Side-chain swaps in a nanobody against an Arcicella thioredoxin-like protein

The surface this nanobody covers on its target, a thioredoxin-like protein from Arcicella, is made mostly of loops and one face of a helix. Acidic side chains line that helix and the loop after it, while a tryptophan and two phenylalanines offer nonpolar surface nearby.

Target sequence: MKPLQKLICLSFLLAFLAFKADTNIDLQTKAKSEHKNIVVYFCGSDWCSICTKFKKSFLVKTEVETLLQSQYVYYVADFPQRTKLEPNLEKYNEFLADKLNPEGEFPLLVIADENLVVKEKIHATLSEDLAFQKLKNNGK

Starting nanobody: QVQLVESGGGLVQPRGSLRLSCAASGFTNRKYRMSWYRQAPGKEREMVSTISYNGRSINYSDSVKGRFTISRDNAKNTVYLHMNSLKPEDTAVYYCNAGRTWSGPWGQGTQVTVSS

A model of the two together, with the target as the first chain:
Amino acid sequence: MKPLQKLICLSFLLAFLAFKADTNIDLQTKAKSEHKNIVVYFCGSDWCSICTKFKKSFLVKTEVETLLQSQYVYYVADFPQRTKLEPNLEKYNEFLADKLNPEGEFPLLVIADENLVVKEKIHATLSEDLAFQKLKNNGK
Amino acid sequence: QVQLVESGGGLVQPRGSLRLSCAASGFTNRKYRMSWYRQAPGKEREMVSTISYNGRSINYSDSVKGRFTISRDNAKNTVYLHMNSLKPEDTAVYYCNAGRTWSGPWGQGTQVTVSS
Repeated sequence: MKPLQKLICLSFLLAFLAFKADTNIDLQTKAKSEHKNIVVYFCGSDWCSICTKFKKSFLVKTEVETLLQSQYVYYVADFPQRTKLEPNLEKYNEFLADKLNPEGEFPLLVIADENLVVKEKIHATLSEDLAFQKLKNNGK
Repeated sequence: QVQLVESGGGLVQPRGSLRLSCAASGFTNRKYRMSWYRQAPGKEREMVSTISYNGRSINYSDSVKGRFTISRDNAKNTVYLHMNSLKPEDTAVYYCNAGRTWSGPWGQGTQVTVSS
């Protein structure tokens, strides 16, 4: 009776699933496909002055930014207090914090493998040279 | 699941001191970042101070730096805000919060009034 309607509905469902997958953040899948470790930067963009200082003094340096973009899957997990995040993004950032930042430290830069197992933690109090060395040593 | 009870508010003279407490209960083995917020009449709720579970990560708003000290006692599941050199501008309802986002949970608050 309506085989074409069934085909159209199935095609719409497949397109919906593909569209949904394209909008989801999945650091593990990306890290596995690219054979890279993961770096997550935990920050509070609208309340954490120490996070702002750490970003300006270290993360924006050309050699650091190049290393993060080329040798890692790099992600900024933001936890704003005044700006509302999209709900799926907020849930994903909370998921990452439960895995990688259970103490709730801000700022924190975490190096993890493709299974979200922590390899290194970099606090803002660590010297730039040691922080950069940790990033160089865990890059793939 | 986490329940929060603030206490220690009251009326105080300028340059006085107060110590606020926030007792937390209903934990599920999760370690919580704890925060103090305040809301003055006609103003938005603003972050005052926050502390990580292990106490290593502490932040203060610029308006309270050098005057307020946050601490916690994990054995008592309690966070404290020691407020020194109080000003009329510190008059507000003070709230504690457990978690990393706005979504969970808030206490009922405790009133701090600094006479002018």

Residues are numbered sequentially along each chain, not by an antibody scheme. All complexes here are computed models, and the binding outcomes are predictions drawn from them, not measurements.

At the start, the binder's CDR2 lies along the target loop from Glu103 to Phe106 and also reaches Trp47. CDR1 pairs Arg30 with target Asp98 and Lys31 with target Glu103. CDR3 covers the target's Phe79, Gln81 and the helix carrying Glu90, Glu94 and Asp98. Each mutant is made from, and compared with, the best design so far, called the template.

1. S52N, in CDR2, makes the nanobody far less likely to bind, by the model. Ser52 rests against target Glu105, and with asparagine there the binder cannot be placed reliably. The site may have little room for a larger side chain.

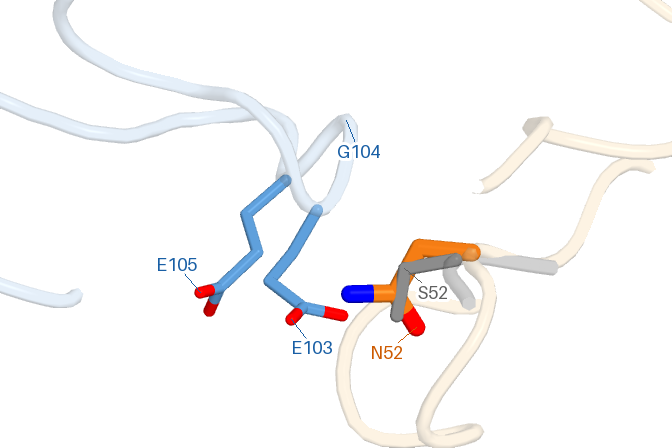
The S52N swap beside target Glu103, Gly104 and Glu105, with the old side chain gray, the new one orange and target residues blue. In every panel, a dashed line is a polar contact in that particular model; the text goes by what most predictions agree on, which may be fewer bonds.

2. With S57K, also in CDR2, predicted binding is much less likely. Ser57 lies against target Glu105 and hydrogen-bonds to the backbone of Phe106. The mutant yields no dependable complex, suggesting that a short side chain suits this close approach better than a long one, even a lysine near an acid.

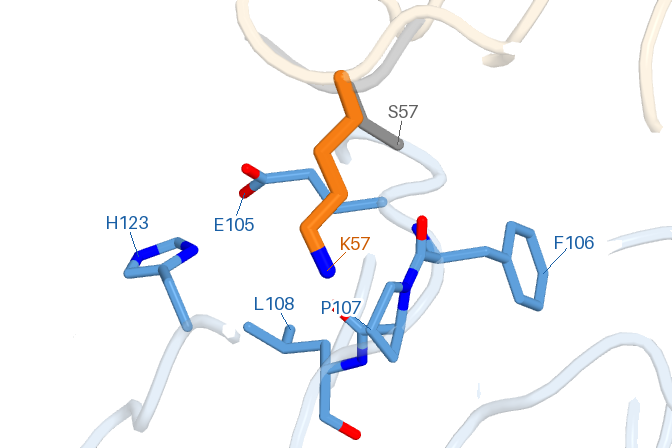
S57K, overlaid on the template's pose, near target Glu105, Phe106 and His123.

3. R33L in CDR1 and W102A in CDR3 together make binding more likely in the model, and this mutant becomes the template. Leu33 gives up arginine's hydrogen bond to the backbone of target Gly104 but still meets Phe106, a natural partner for a nonpolar side chain. Ala102 touches target Gln81, as the tryptophan did. Elsewhere, binder Arg56 gains contact with target His123, binder Asn59 bonds to the Phe106 backbone, and binder Thr101 loses its packing against target Glu94. Neither swap can be credited alone.

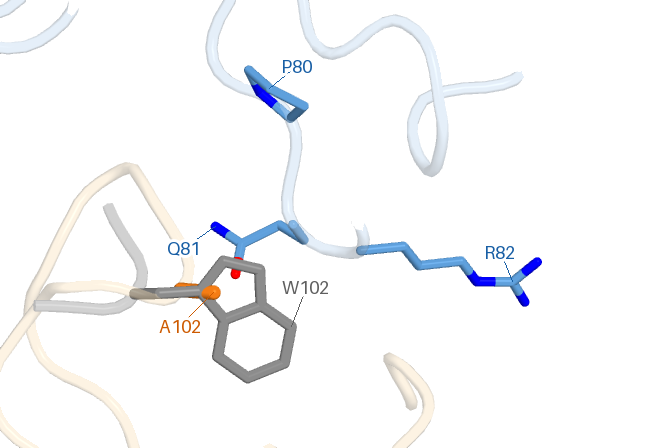
W102A with target Pro80, Gln81 and Arg82.

4. Pairing S52W in CDR2 with S103N in CDR3 sharply lowers the predicted chance of binding. In the template, Ser52 meets target Glu105 and Ser103 hydrogen-bonds to target Glu90; the mutant has no trustworthy placement. Crowding at position 52 would agree with mutant 1, though S103N may contribute.

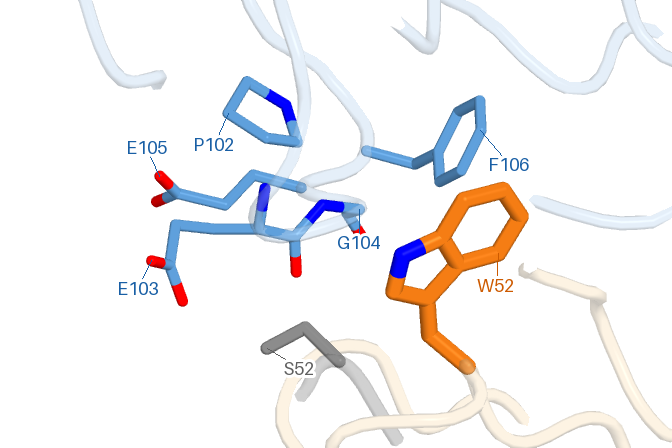
S52W beside the target loop from Pro102 to Phe106.

5. T50D, in CDR2, is modelled as far less likely to bind. Thr50 sits against target Trp47, and no clear binding arrangement emerges with aspartate. Burying a negative charge against an aromatic ring is probably costly.

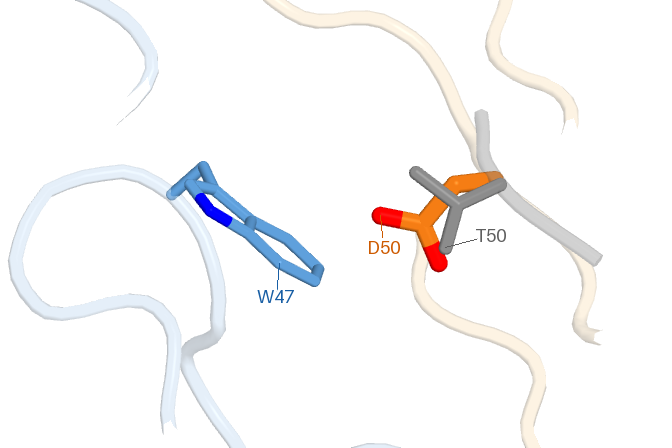
T50D next to target Trp47.

6. After Y53R in CDR2, the model finds binding much less likely. Tyr53 lies against target Glu103, and their backbones share a hydrogen bond. Arginine might seem a good partner for glutamate, but the complex becomes uncertain, which suggests that charge cannot replace the ring.

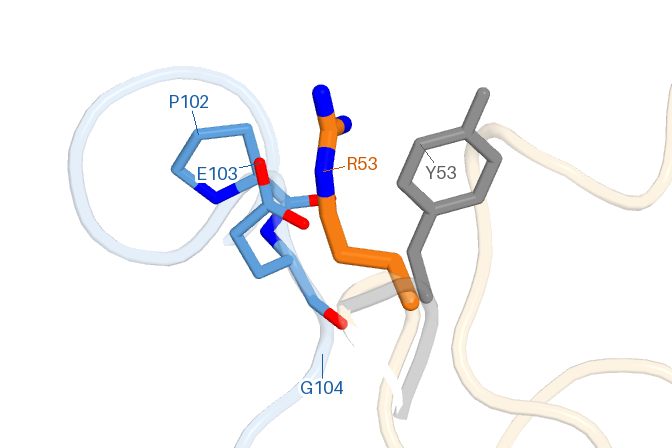
Y53R, overlaid on the template's pose, with target Pro102, Glu103 and Gly104.

7. T50S leaves the predicted chance of binding about the same, so the template keeps threonine. Without the methyl group, Ser50 only grazes target Trp47, while binder Arg56 gains a hydrogen bond to target His123. Read beside T50D, this suggests that the position tolerates a smaller neutral residue more easily than an acid.

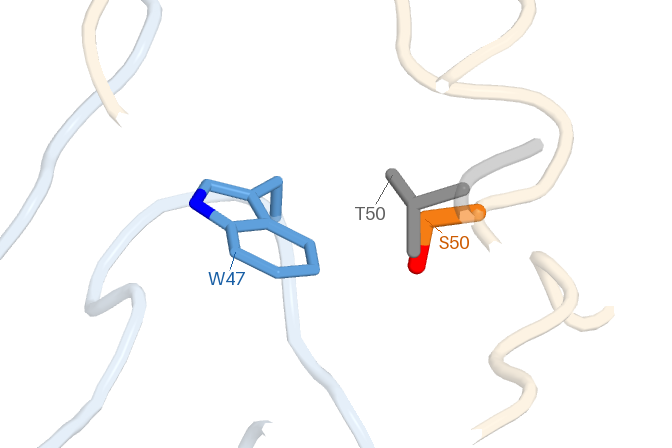
T50S next to target Trp47.

8. The CDR2 swap R56S gives a mutant far less likely to bind, by the model. Arg56 forms a salt bridge with target Glu105 and leans on His123, whereas serine offers only a hydrogen bond to Glu105. Binder Asn54 also loses its backbone hydrogen bond to target Glu103. Length, positive charge or both appear useful here.

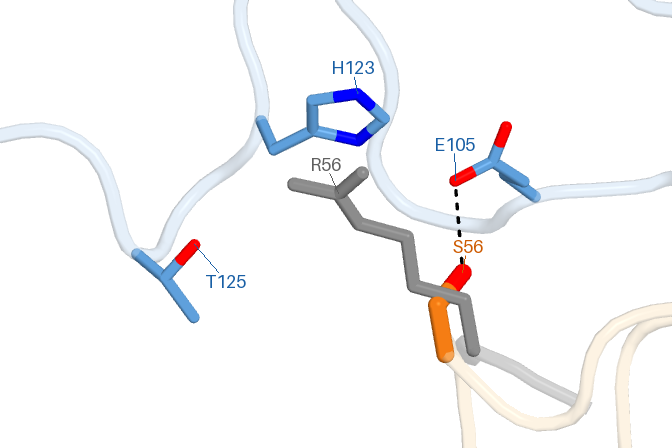
R56S with target Glu105, His123 and Thr125.

9. Y53A brings a large drop in the computed likelihood of binding. Alanine keeps the backbone hydrogen bond and the contact with target Glu103. The losses lie elsewhere: binder Lys31 gives up its packing and salt bridge with Glu103, and binder Arg56 leaves target His123. The tyrosine may therefore help hold its neighbours in place.

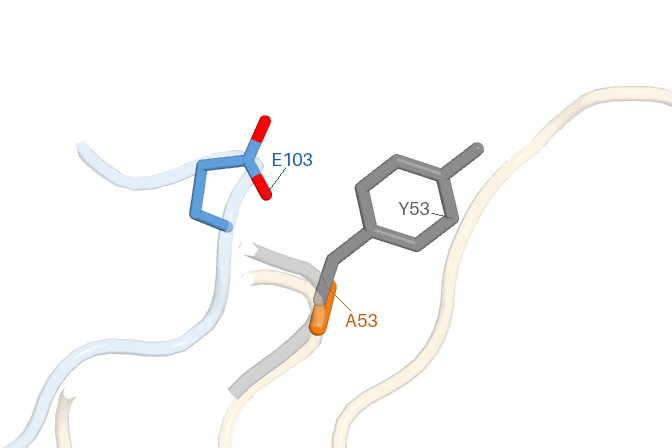
Y53A beside target Glu103.

10. With A102D in CDR3, the nanobody is predicted to be far less likely to bind. Ala102 touches target Gln81, and the aspartate mutant cannot be positioned with confidence. Since both alanine and tryptophan can make that contact, charge is a more plausible problem than size.

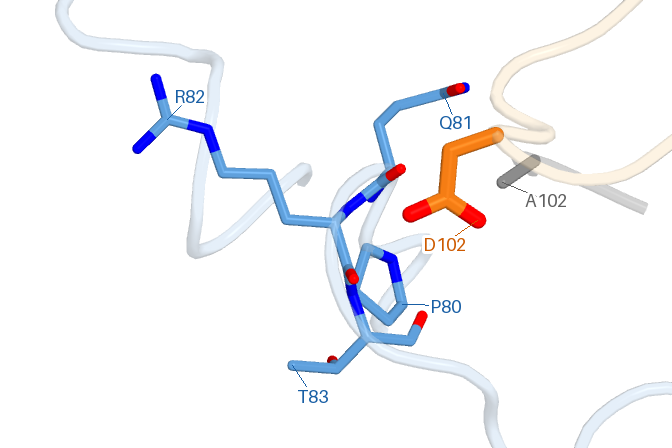
A102D, overlaid on the template's pose, near target Pro80, Gln81 and Arg82.

11. R100K, in CDR3, makes modelled binding less likely. Arg100 lies against target Phe79, Glu94 and Ala97 and forms salt bridges with Glu94 and Asp98. Lysine still meets Phe79 and Ala97 but makes neither bridge. The charge is unchanged, so arginine's reach and broad guanidinium group probably matter.

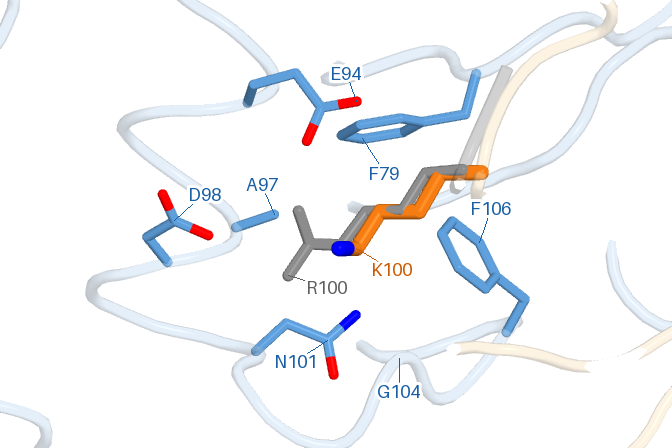
R100K among target Phe79, Glu94, Ala97 and Asp98.

12. For N54Y in CDR2, the predicted likelihood of binding falls steeply. Tyrosine still touches target Glu103, but the backbone hydrogen bond from position 54 is gone, as is binder Lys31's salt bridge to that glutamate. New hydrogen bonds from binder Ser52 and Ser57 to target Glu105 apparently do not compensate.

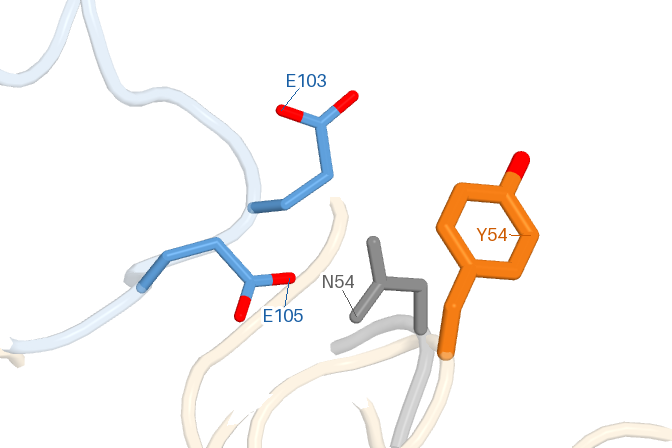
N54Y with target Glu103 and Glu105.

13. Combining R56S with A102W, which restores the original tryptophan, leaves binding far less likely in the model. The template's Arg56 engages target Glu105 and His123, and its Ala102 meets target Gln81, but the mutant gives no reliable complex to compare. R56S is already damaging alone, so this says little about the tryptophan.

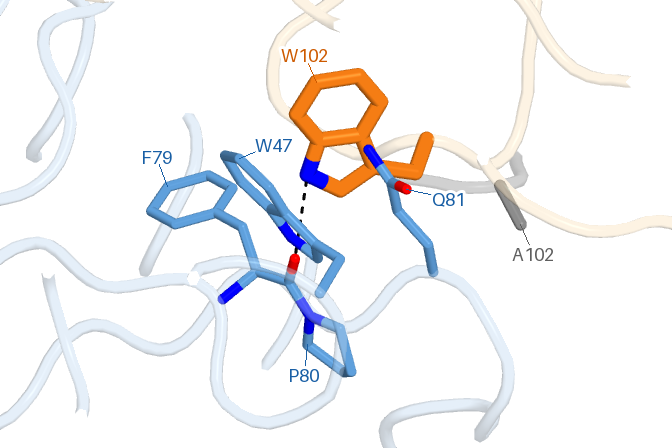
A102W near target Trp47, Phe79, Pro80 and Gln81.

14. A mutant carrying S52R and R100K is much less likely to bind, according to the model. These swaps alter the contacts with target Glu105 and the acidic helix at once, and the binder's position becomes uncertain. The result fits the earlier cost of enlarging Ser52 and of R100K alone, without separating them.

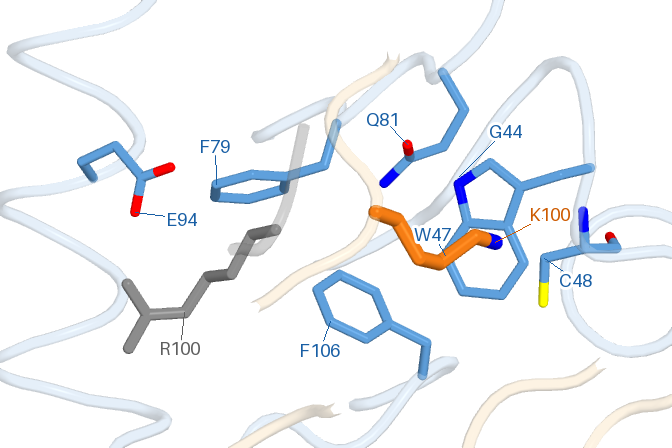
R100K, overlaid on the template's pose, with target Trp47, Phe79, Glu94 and Phe106.

15. T101Y, in CDR3, makes predicted binding more likely and is carried into the template. Thr101 touches target Phe79 and hydrogen-bonds to Glu90. Tyrosine spreads across Phe79, Glu90 and Glu94 and bonds to the Glu90 backbone, while binder Arg100 gains a hydrogen bond to the backbone of target Asn101. The ring seems to cover surface that threonine leaves open.

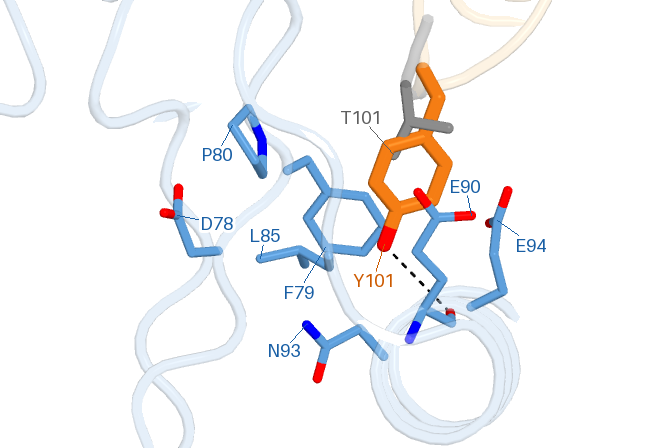
T101Y with target Phe79, Glu90 and Glu94.

16. With R100I, the model rates binding far less likely. In this template, Arg100 contacts target Phe79, Ala97 and Phe106, bridges to Glu94 and Asp98, and bonds to the Asn101 backbone. Isoleucine merely brushes Ala97 and Phe106, presumably because it lacks both the reach and the polar tip.

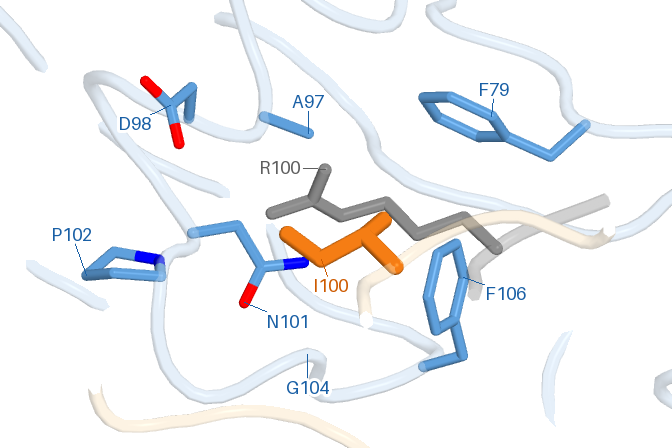
R100I among target Phe79, Ala97, Asp98, Asn101 and Phe106.

17. R56K is about as likely to bind as the template, by the model, and is not adopted. Arg56 now makes only glancing contact with target Glu105, and lysine does the same. A long, positive side chain may suffice, although serine's poor result comes from an earlier template.

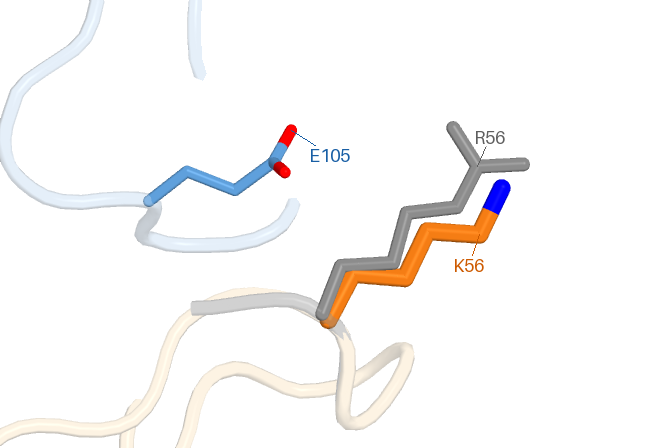
R56K beside target Glu105.

The best design overall is mutant 15, which carries R33L, W102A and T101Y. It is predicted to be far more likely to bind than the starting nanobody, and its interface is modelled with confidence.

Final nanobody: QVQLVESGGGLVQPRGSLRLSCAASGFTNRKYLMSWYRQAPGKEREMVSTISYNGRSINYSDSVKGRFTISRDNAKNTVYLHMNSLKPEDTAVYYCNAGRYASGPWGQGTQVTVSS

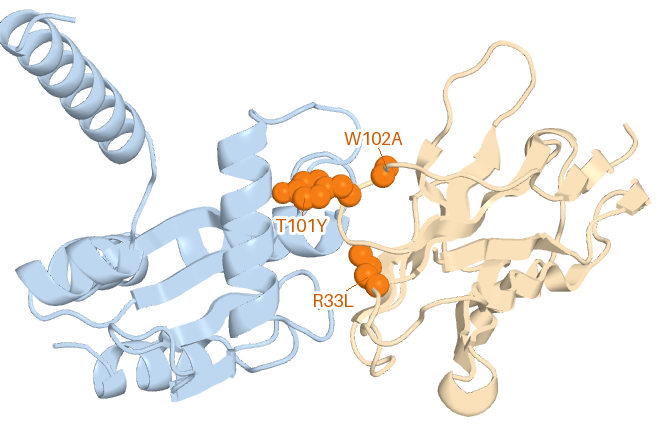
The final complex, with the target pale blue, the binder pale orange and the side chains from R33L, W102A and T101Y as orange spheres.

Against the target's acidic helix and Phe79, the predictions favor arginine at binder position 100, reaching Glu94 and Asp98, and tyrosine at 101. They also favor binder Leu33 and Ala102, as a pair, against target Phe106 and Gln81.

Along the target loop from Glu103 to Phe106, they favor a closely fitted CDR2: small serines at 52 and 57, tyrosine at 53, asparagine at 54, and arginine or lysine at 56. Target Trp47 is best met by a small neutral side chain at binder position 50. The changes to avoid, by these predictions, are extra bulk at 52, 54 or 57, aspartate at 50 or 102, loss of the ring at 53, serine at 56, and lysine or isoleucine at 100. Although the surface is acidic, positive charge appears to help only where the side chain also fits.